Designing a minibinder against a Bacillota carbohydrate kinase

This site on a carbohydrate kinase from Bacillota poses a mixed chemical problem. It is mostly loop, with aromatic and aliphatic side chains lying among charged ones, so a binder must cover greasy surface without stranding charges or backbone polar groups away from water.

The target sequence is: MKLIAIGDNVTDCYMDEGVYFPGGNAVNVAVNCKRNGAERVNYIGVFGDDERADYIRECLTKEGVTFDRSRKVYAHTAQPRVYLKDGDRVFAAGPRDSCQHLFAMKIVPEDMEIIKEYDICHSSCYSNLEYELPTLKDICEVSFDFSDKRDEAYLERTCPYLTYAFFSGSDLEEDACIALMRKVHELGTKIVGVTRGHKGAVFYDGERVWHQGIKKVDAIDTMGAGDSFIAGFLTAYGDGKGMEEALDYAADRSAATCMIRGGFGYPHKME

The starting minibinder, 66 residues long, is: MKISFEEFIEKIEDEELKEELLSLDVDEDAKVYVSLDDEDLEGKGYIAGYKPNEDGKIKHPLVIKV

Predicted complex (target, then binder):
Amino acid sequence: MKLIAIGDNVTDCYMDEGVYFPGGNAVNVAVNCKRNGAERVNYIGVFGDDERADYIRECLTKEGVTFDRSRKVYAHTAQPRVYLKDGDRVFAAGPRDSCQHLFAMKIVPEDMEIIKEYDICHSSCYSNLEYELPTLKDICEVSFDFSDKRDEAYLERTCPYLTYAFFSGSDLEEDACIALMRKVHELGTKIVGVTRGHKGAVFYDGERVWHQGIKKVDAIDTMGAGDSFIAGFLTAYGDGKGMEEALDYAADRSAATCMIRGGFGYPHKME
Amino acid sequence: MKISFEEFIEKIEDEELKEELLSLDVDEDAKVYVSLDDEDLEGKGYIAGYKPNEDGKIKHPLVIKV
Repeated sequence: MKLIAIGDNVTDCYMDEGVYFPGGNAVNVAVNCKRNGAERVNYIGVFGDDERADYIRECLTKEGVTFDRSRKVYAHTAQPRVYLKDGDRVFAAGPRDSCQHLFAMKIVPEDMEIIKEYDICHSSCYSNLEYELPTLKDICEVSFDFSDKRDEAYLERTCPYLTYAFFSGSDLEEDACIALMRKVHELGTKIVGVTRGHKGAVFYDGERVWHQGIKKVDAIDTMGAGDSFIAGFLTAYGDGKGMEEALDYAADRSAATCMIRGGFGYPHKME
Repeated sequence: MKISFEEFIEKIEDEELKEELLSLDVDEDAKVYVSLDDEDLEGKGYIAGYKPNEDGKIKHPLVIKV
């Protein structure tokens, strides 16, 4: 399958360790799809003019992810801060004037020419791309990560344009997960998934509810585990695997990401 | 490049881009961002991003050149 990710790029600043890692939902999904053996992977986002943006591009190049349509602007890279609290990663905001804060990206004709070469376009609620979803629906299958954003008005204005919708729902009971998935499907989304942390994942394809258990590992870092699950599912399902096989593969890839530092590695000293 | 909205409008020759930019409800101190790889103000361009502030006005339109 061929994947294009359109959205955020960041440097996740591990404040307790004095290092940062390249990240962002779109970048994490793109890199993981490439690692999963996707035939071709591209990224469209907004890069800053700083050394952090240079490093993200270096990492993408090393992974074989192209980014020809990505913008470069006179602003800095987003720098979310990550801390350890009781063994868990906790996020705090960085400066609010980064590339990811200044713009909601608009898709232009040259972007469309590139995007239509791909099977799946992936974005998220972190990327300010909601107004472009109608345009994207007309040229590729659209995948969207909602994270924990579930309010009805937001679903109504986004779900009609999606093929795949993903939610984080470790706080939801199973019945609530199923109700959410049925609602999203009724709004027009073809396949809906809810990841539930240690409770695994549940998916709905309009006909059947599918369950996937976790693959237990001694996790080093859970950063990007949800993004790797999404990438694993999209790669396997987009390659024509059945739901059961695609979910098993997604769980394997998510577990593998838990055994590396950052979303996909590449620590860099903070100065 | 990063340039005042007023100065950018005076300098560009692309009438379709100019008309589109002028249709935006911009802040009085709005600045146009142009992709760092394209410092030439001539030729075709597109609005490739913007985001309203709390007042509903646009402060940072992003233009890319083709």

Every structure and every effect on binding described here is computed, not measured. Each design is compared with the parent sequence, the best one so far, and all edited residues belong to the binder.

Changing Tyr46 to Arg, in strand 3, is predicted to improve binding. Arginine keeps the tyrosine's contacts with target Val108 and Pro109 and adds a salt bridge to Glu110, so its long stem and charged tip probably suit this mixed patch. Binder Glu39 also settles against target Tyr74. This design becomes the parent sequence.

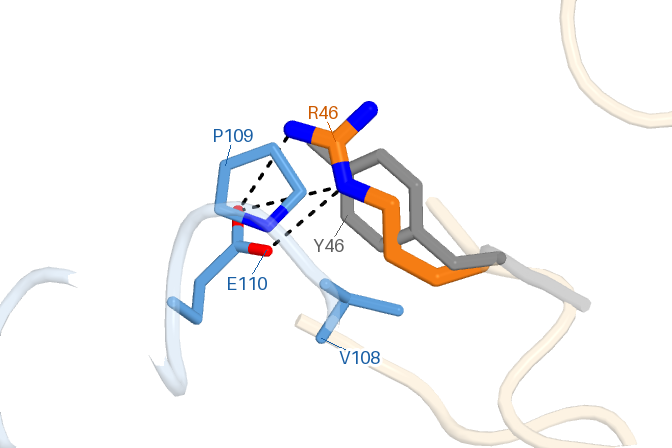
Tyr46 to Arg beside target Val108, Pro109 and Glu110, with the old side chain gray, the new one orange and target residues blue. The close-ups each come from a single predicted structure, whose polar contacts are dashed; some don't hold up in repeat predictions, and the text doesn't count them.

With Gly49 to Phe, also in strand 3, predicted affinity decreases sharply. The glycine just grazes target Ala104, Met105 and Lys106, and the variant cannot be placed reliably. A ring may simply not fit where the two backbones approach.

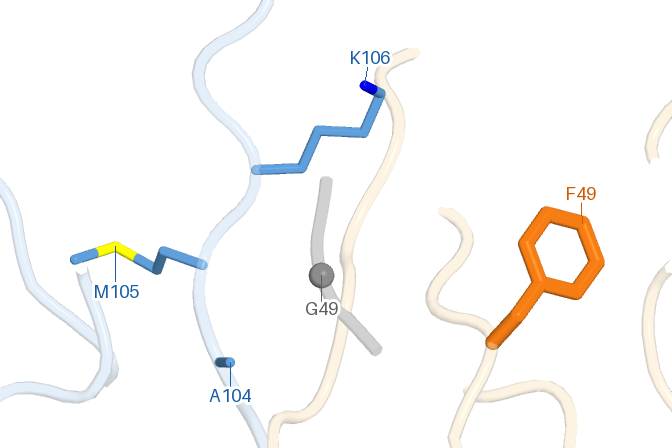
Gly49 to Phe, overlaid on the parent's pose, with target Ala104, Met105 and Lys106.

The loop edit Glu39 to Arg ranks far lower. Glutamate lies against target Tyr74 and hydrogen-bonds to it, whereas arginine finds no lasting partner. The tyrosine may prefer a hydrogen-bond acceptor here.

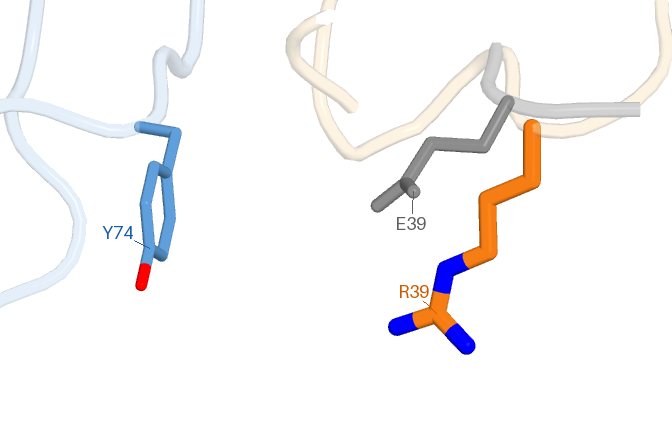
Glu39 to Arg, with target Tyr74.

Editing Glu39 to Met is predicted to impair binding. Methionine also fails to hold target Tyr74, suggesting that length cannot replace the carboxylate. The penalty is smaller than with arginine, perhaps because the charge is removed rather than reversed.

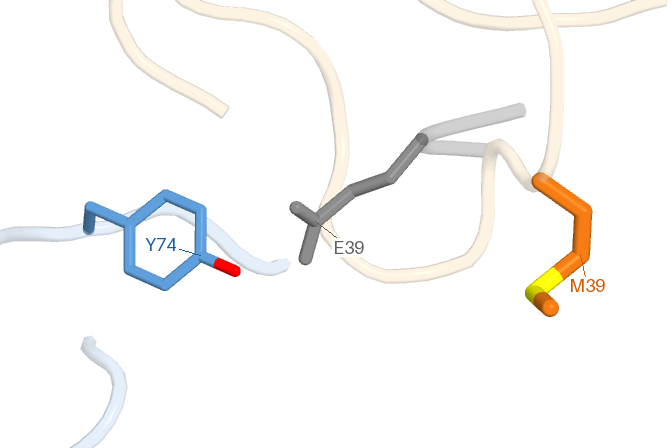
Glu39 to Met, with target Tyr74.

For Tyr33 to Glu, in strand 2, predicted affinity is much lower. The ring rests on target Leu102 and Phe103; glutamate instead meets Val73 and Tyr74, hydrogen-bonding to the latter's backbone. Binder Ser35 and Glu39 lose contacts too. The new interactions apparently cannot repay the loss of aromatic cover.

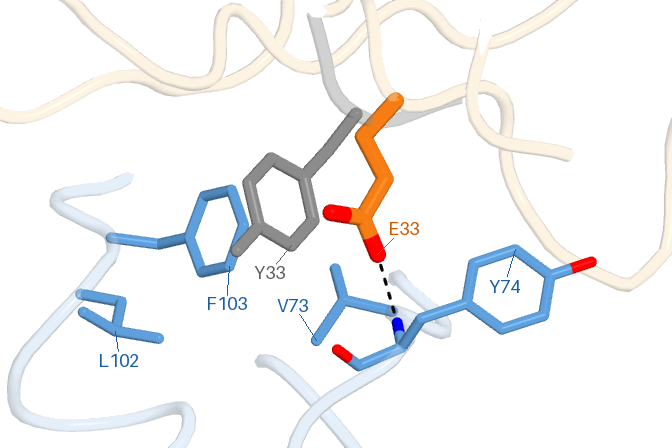
Tyr33 to Glu among target Val73, Tyr74, Leu102 and Phe103.

The design with Asp37 to Gln, in a loop, ranks lower. Aspartate forms a salt bridge with target Lys72, while neutral glutamine only brushes Ser70 and Lys72. Losing the charge pair is a likely cause, though binder Glu39 also lets go of target Tyr74.

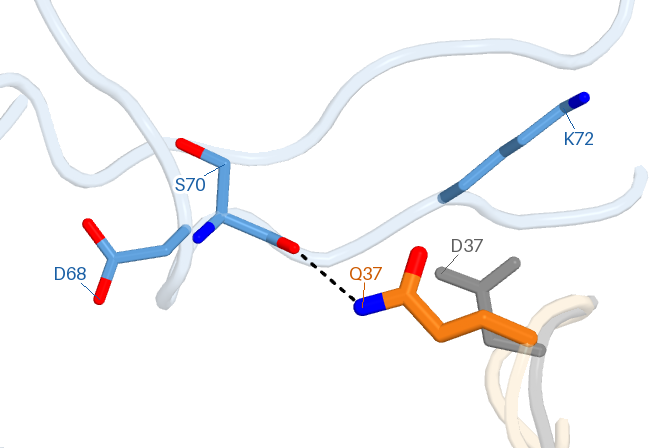
Asp37 to Gln near target Asp68, Ser70 and Lys72.

Together, Tyr50 to Ser in a loop and His60 to Lys in strand 4 are predicted to impair binding severely. In the parent sequence, Tyr50 makes a main-chain hydrogen bond with target Ala104, and His60 leans on target Leu102. No dependable pose emerges, and neither edit can be blamed alone.

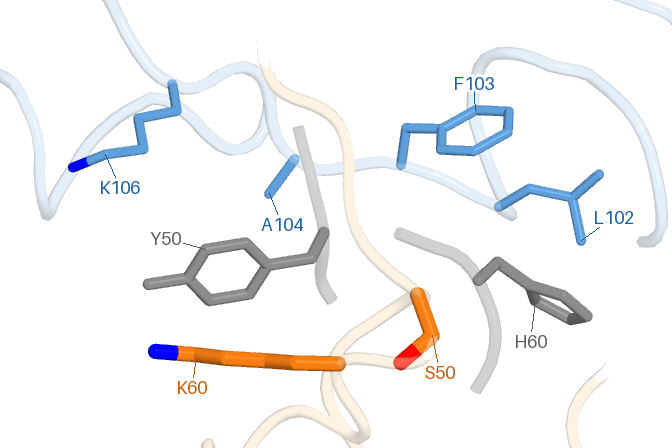
Tyr50 to Ser and His60 to Lys, overlaid on the parent's pose, with target Leu102, Phe103, Ala104 and Lys106.

Predicted affinity decreases steeply with Tyr33 to Thr. Threonine touches target Val73 and Phe103 but no longer reaches Leu102. Since glutamate gives up that contact too, the reach of a broad ring seems important at this position.

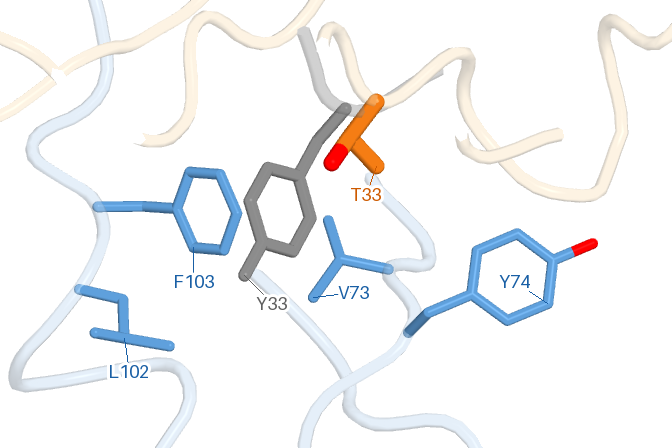
Tyr33 to Thr among target Val73, Tyr74, Leu102 and Phe103.

Pairing the loop edits Leu36 to Phe and Glu39 to Ile gives a design that underperforms badly in silico. Phenylalanine preserves leucine's contacts with target Asp49, Lys72, Val73 and Tyr74, including the main-chain bond to Lys72. Isoleucine loses Tyr74, as the other Glu39 replacements do, but the bulk of Phe36 may carry its own cost.

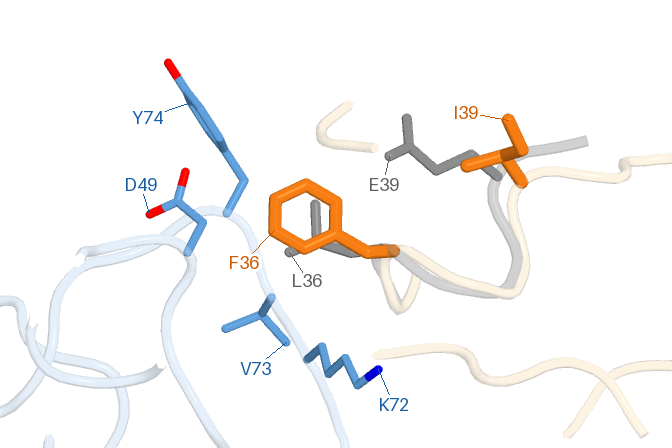
Leu36 to Phe and Glu39 to Ile, with target Asp49, Lys72, Val73 and Tyr74.

Ser35 to Glu in a loop, with Val66 to Ala at the C terminus, ranks lower. Serine's hydrogen bond to the backbone of target Lys72 gives way to simple packing, and binder Leu36 loses its own bond to that residue. Alanine scarcely reaches target Glu110, which valine touches. Either disturbance could outweigh the contacts gained elsewhere.

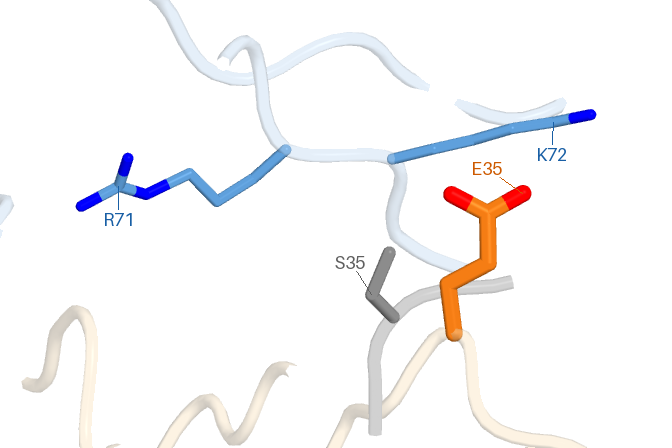
Ser35 to Glu beside target Arg71 and Lys72.

With Ser35 to Asn and, in strand 4, Pro61 to Leu, predicted affinity increases. Asparagine keeps the hydrogen bond to the backbone of target Lys72, and leucine skims target Phe103, where proline has no regular contact. Binder Lys51 gains a hydrogen bond to the backbone of target His101, and binder His60 meets Phe103, although Leu36 and Glu39 give up some contacts. A closer fit around Phe103 may explain the gain, but neither edit is isolated. Both join Arg46 in the parent sequence.

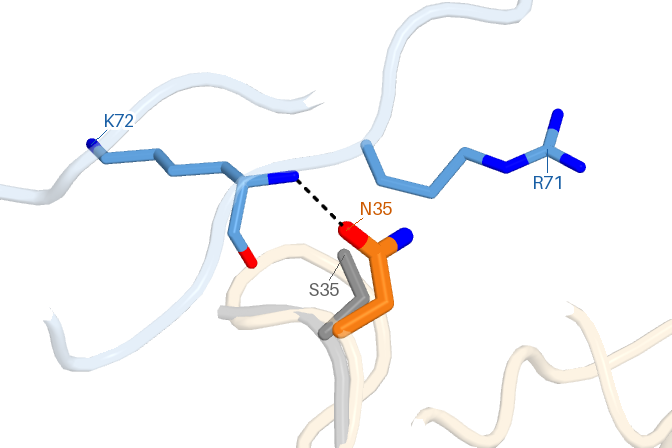
Ser35 to Asn beside target Arg71 and Lys72.

Combining Gly49 to Ile with Tyr50 to Gln ranks far lower. The original pair runs along target Phe103 to Lys106, and the variant has no trustworthy placement. Crowding at position 49 would match the phenylalanine result, though losing the Tyr50 ring may contribute.

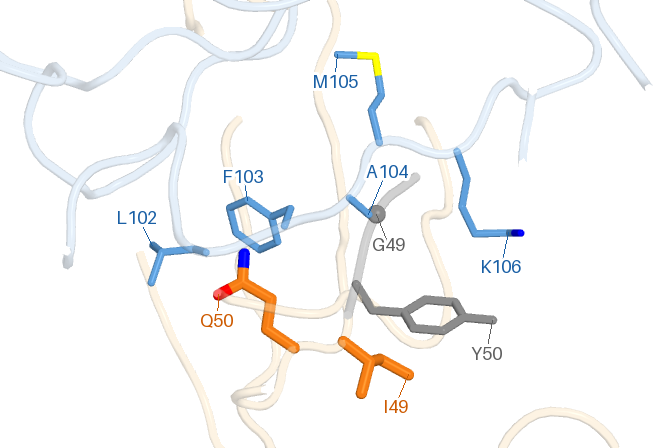
Gly49 to Ile and Tyr50 to Gln, overlaid on the parent's pose, with target Leu102 through Lys106.

Tyr50 to Phe leaves predicted affinity essentially unchanged. The main-chain bond to target Ala104 and the packing against Lys106 both persist, so the hydroxyl looks dispensable. The parent sequence keeps tyrosine.

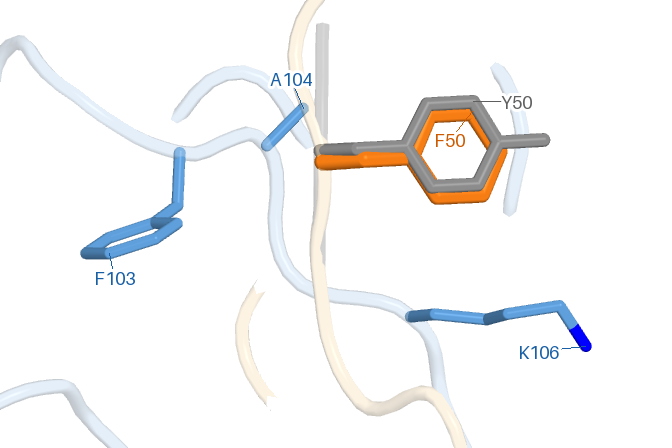
Tyr50 to Phe near target Phe103, Ala104 and Lys106.

In strand 4, Leu61 to Arg plus Ile64 to Asn is predicted to impair binding greatly. Leucine lightly touches target Phe103 and isoleucine lies against target Arg71. Making both polar may weaken this strand's packing, but the variant's pose is too uncertain to show it.

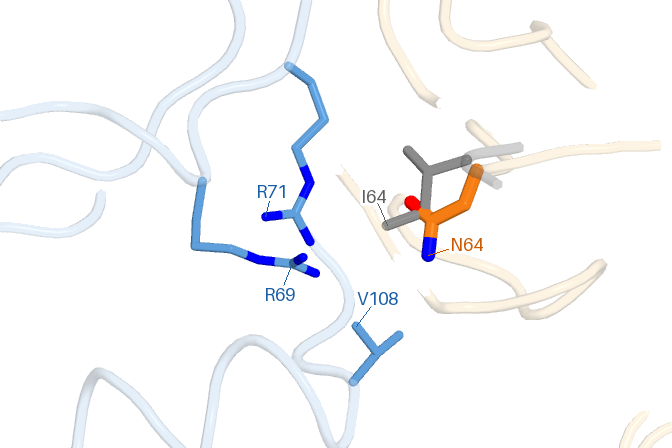
Ile64 to Asn, with target Arg69, Arg71 and Val108.

The design carrying Leu36 to Glu and His60 to Tyr underperforms in silico. Glutamate retains the main-chain bond to target Lys72 but leaves Val73 and brings negative charge near target Asp49. Tyrosine keeps histidine's contacts with target Leu102 and Phe103. Repulsion is therefore a plausible explanation, though the edits are not separated.

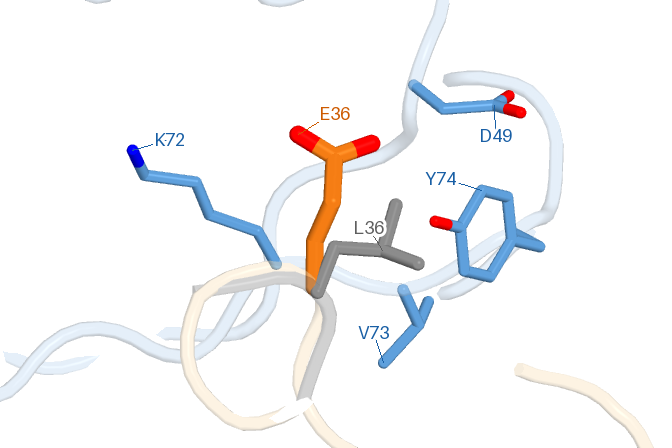
Leu36 to Glu among target Asp49, Lys72, Val73 and Tyr74.

Predicted affinity is lower for Asn35 to Ala with Leu62 to Glu. Alanine forfeits the hydrogen bond to target Lys72. Glutamate, in strand 4, still meets target Arg71, Val73 and Phe103, but sets a charge against the two nonpolar residues. Both the missing bond and the cost of dehydrating a carboxylate could matter.

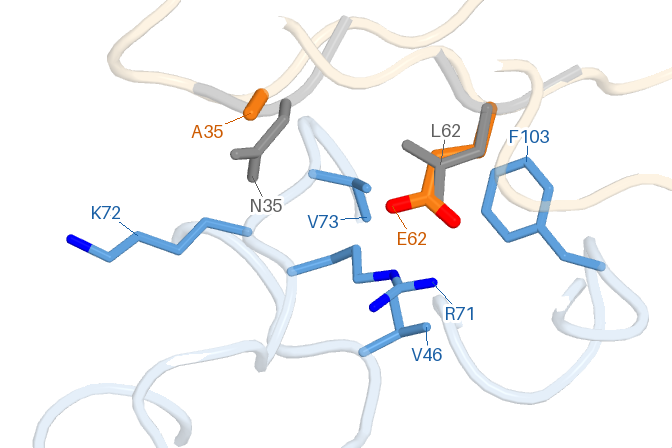
Asn35 to Ala and Leu62 to Glu, with target Val46, Arg71, Lys72, Val73 and Phe103.

Gly49 to Val ranks far lower. Glycine sits lightly against target Phe103 through Lys106, and with valine no credible pose is found. Even a modest branched side chain appears too much, whether through crowding or restriction of the backbone.

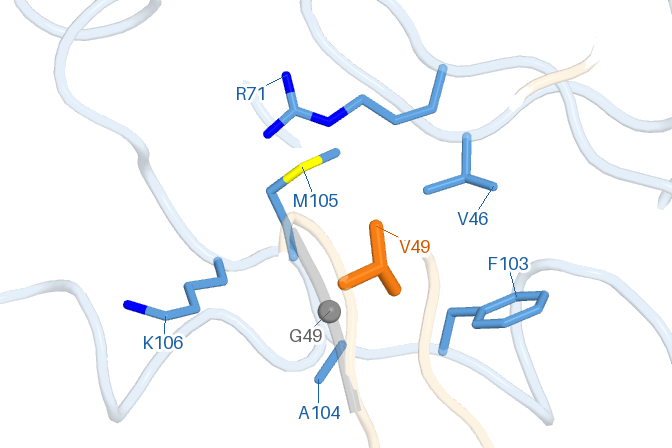
Gly49 to Val, overlaid on the parent's pose, with target Val46, Arg71 and Phe103 through Lys106.

The best design overall carries Tyr46 to Arg, Ser35 to Asn and Pro61 to Leu. It ranks far higher than the start, and its interface is predicted with confidence.

Its sequence is: MKISFEEFIEKIEDEELKEELLSLDVDEDAKVYVNLDDEDLEGKGRIAGYKPNEDGKIKHLLVIKV

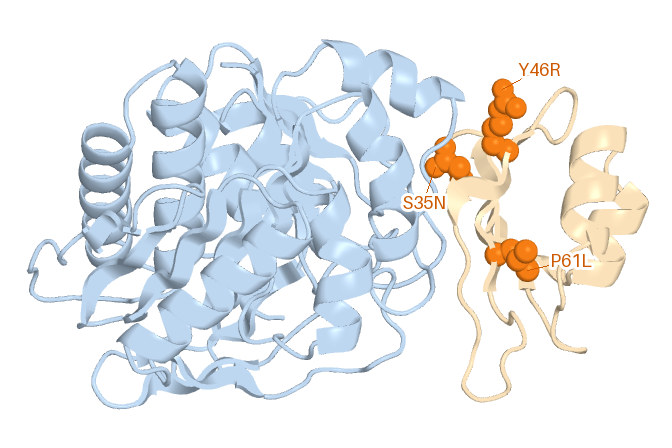
The whole final complex, with the target pale blue, the binder pale orange and side chains that differ from the start as orange spheres.

The predictions favor a binder that pairs its backbone with two target loops: Leu36 with target Lys72, and Ala48 and Tyr50 with target Lys106 and Ala104, respectively. They favor glycine at binder position 49 and an aromatic ring at 33 over target Leu102 and Phe103, while tyrosine and phenylalanine serve about equally at 50. Nonpolar side chains at 36, 62 and 64 and a compact hydrogen-bonding one at 35 also look preferable, as does Leu61 alongside Asn35, though that evidence comes from paired edits.

Around this core, the predictions favor complementary charges: arginine at 46 for target Glu110 and aspartate at 37 for target Lys72. Glutamate at 39 beats every replacement tried, although its contact with target Tyr74 is not prominent in the final model. The changes to avoid are bulk at 49, loss of the ring at 33 and, more tentatively, acids beside target Asp49 or against Val73 and Phe103.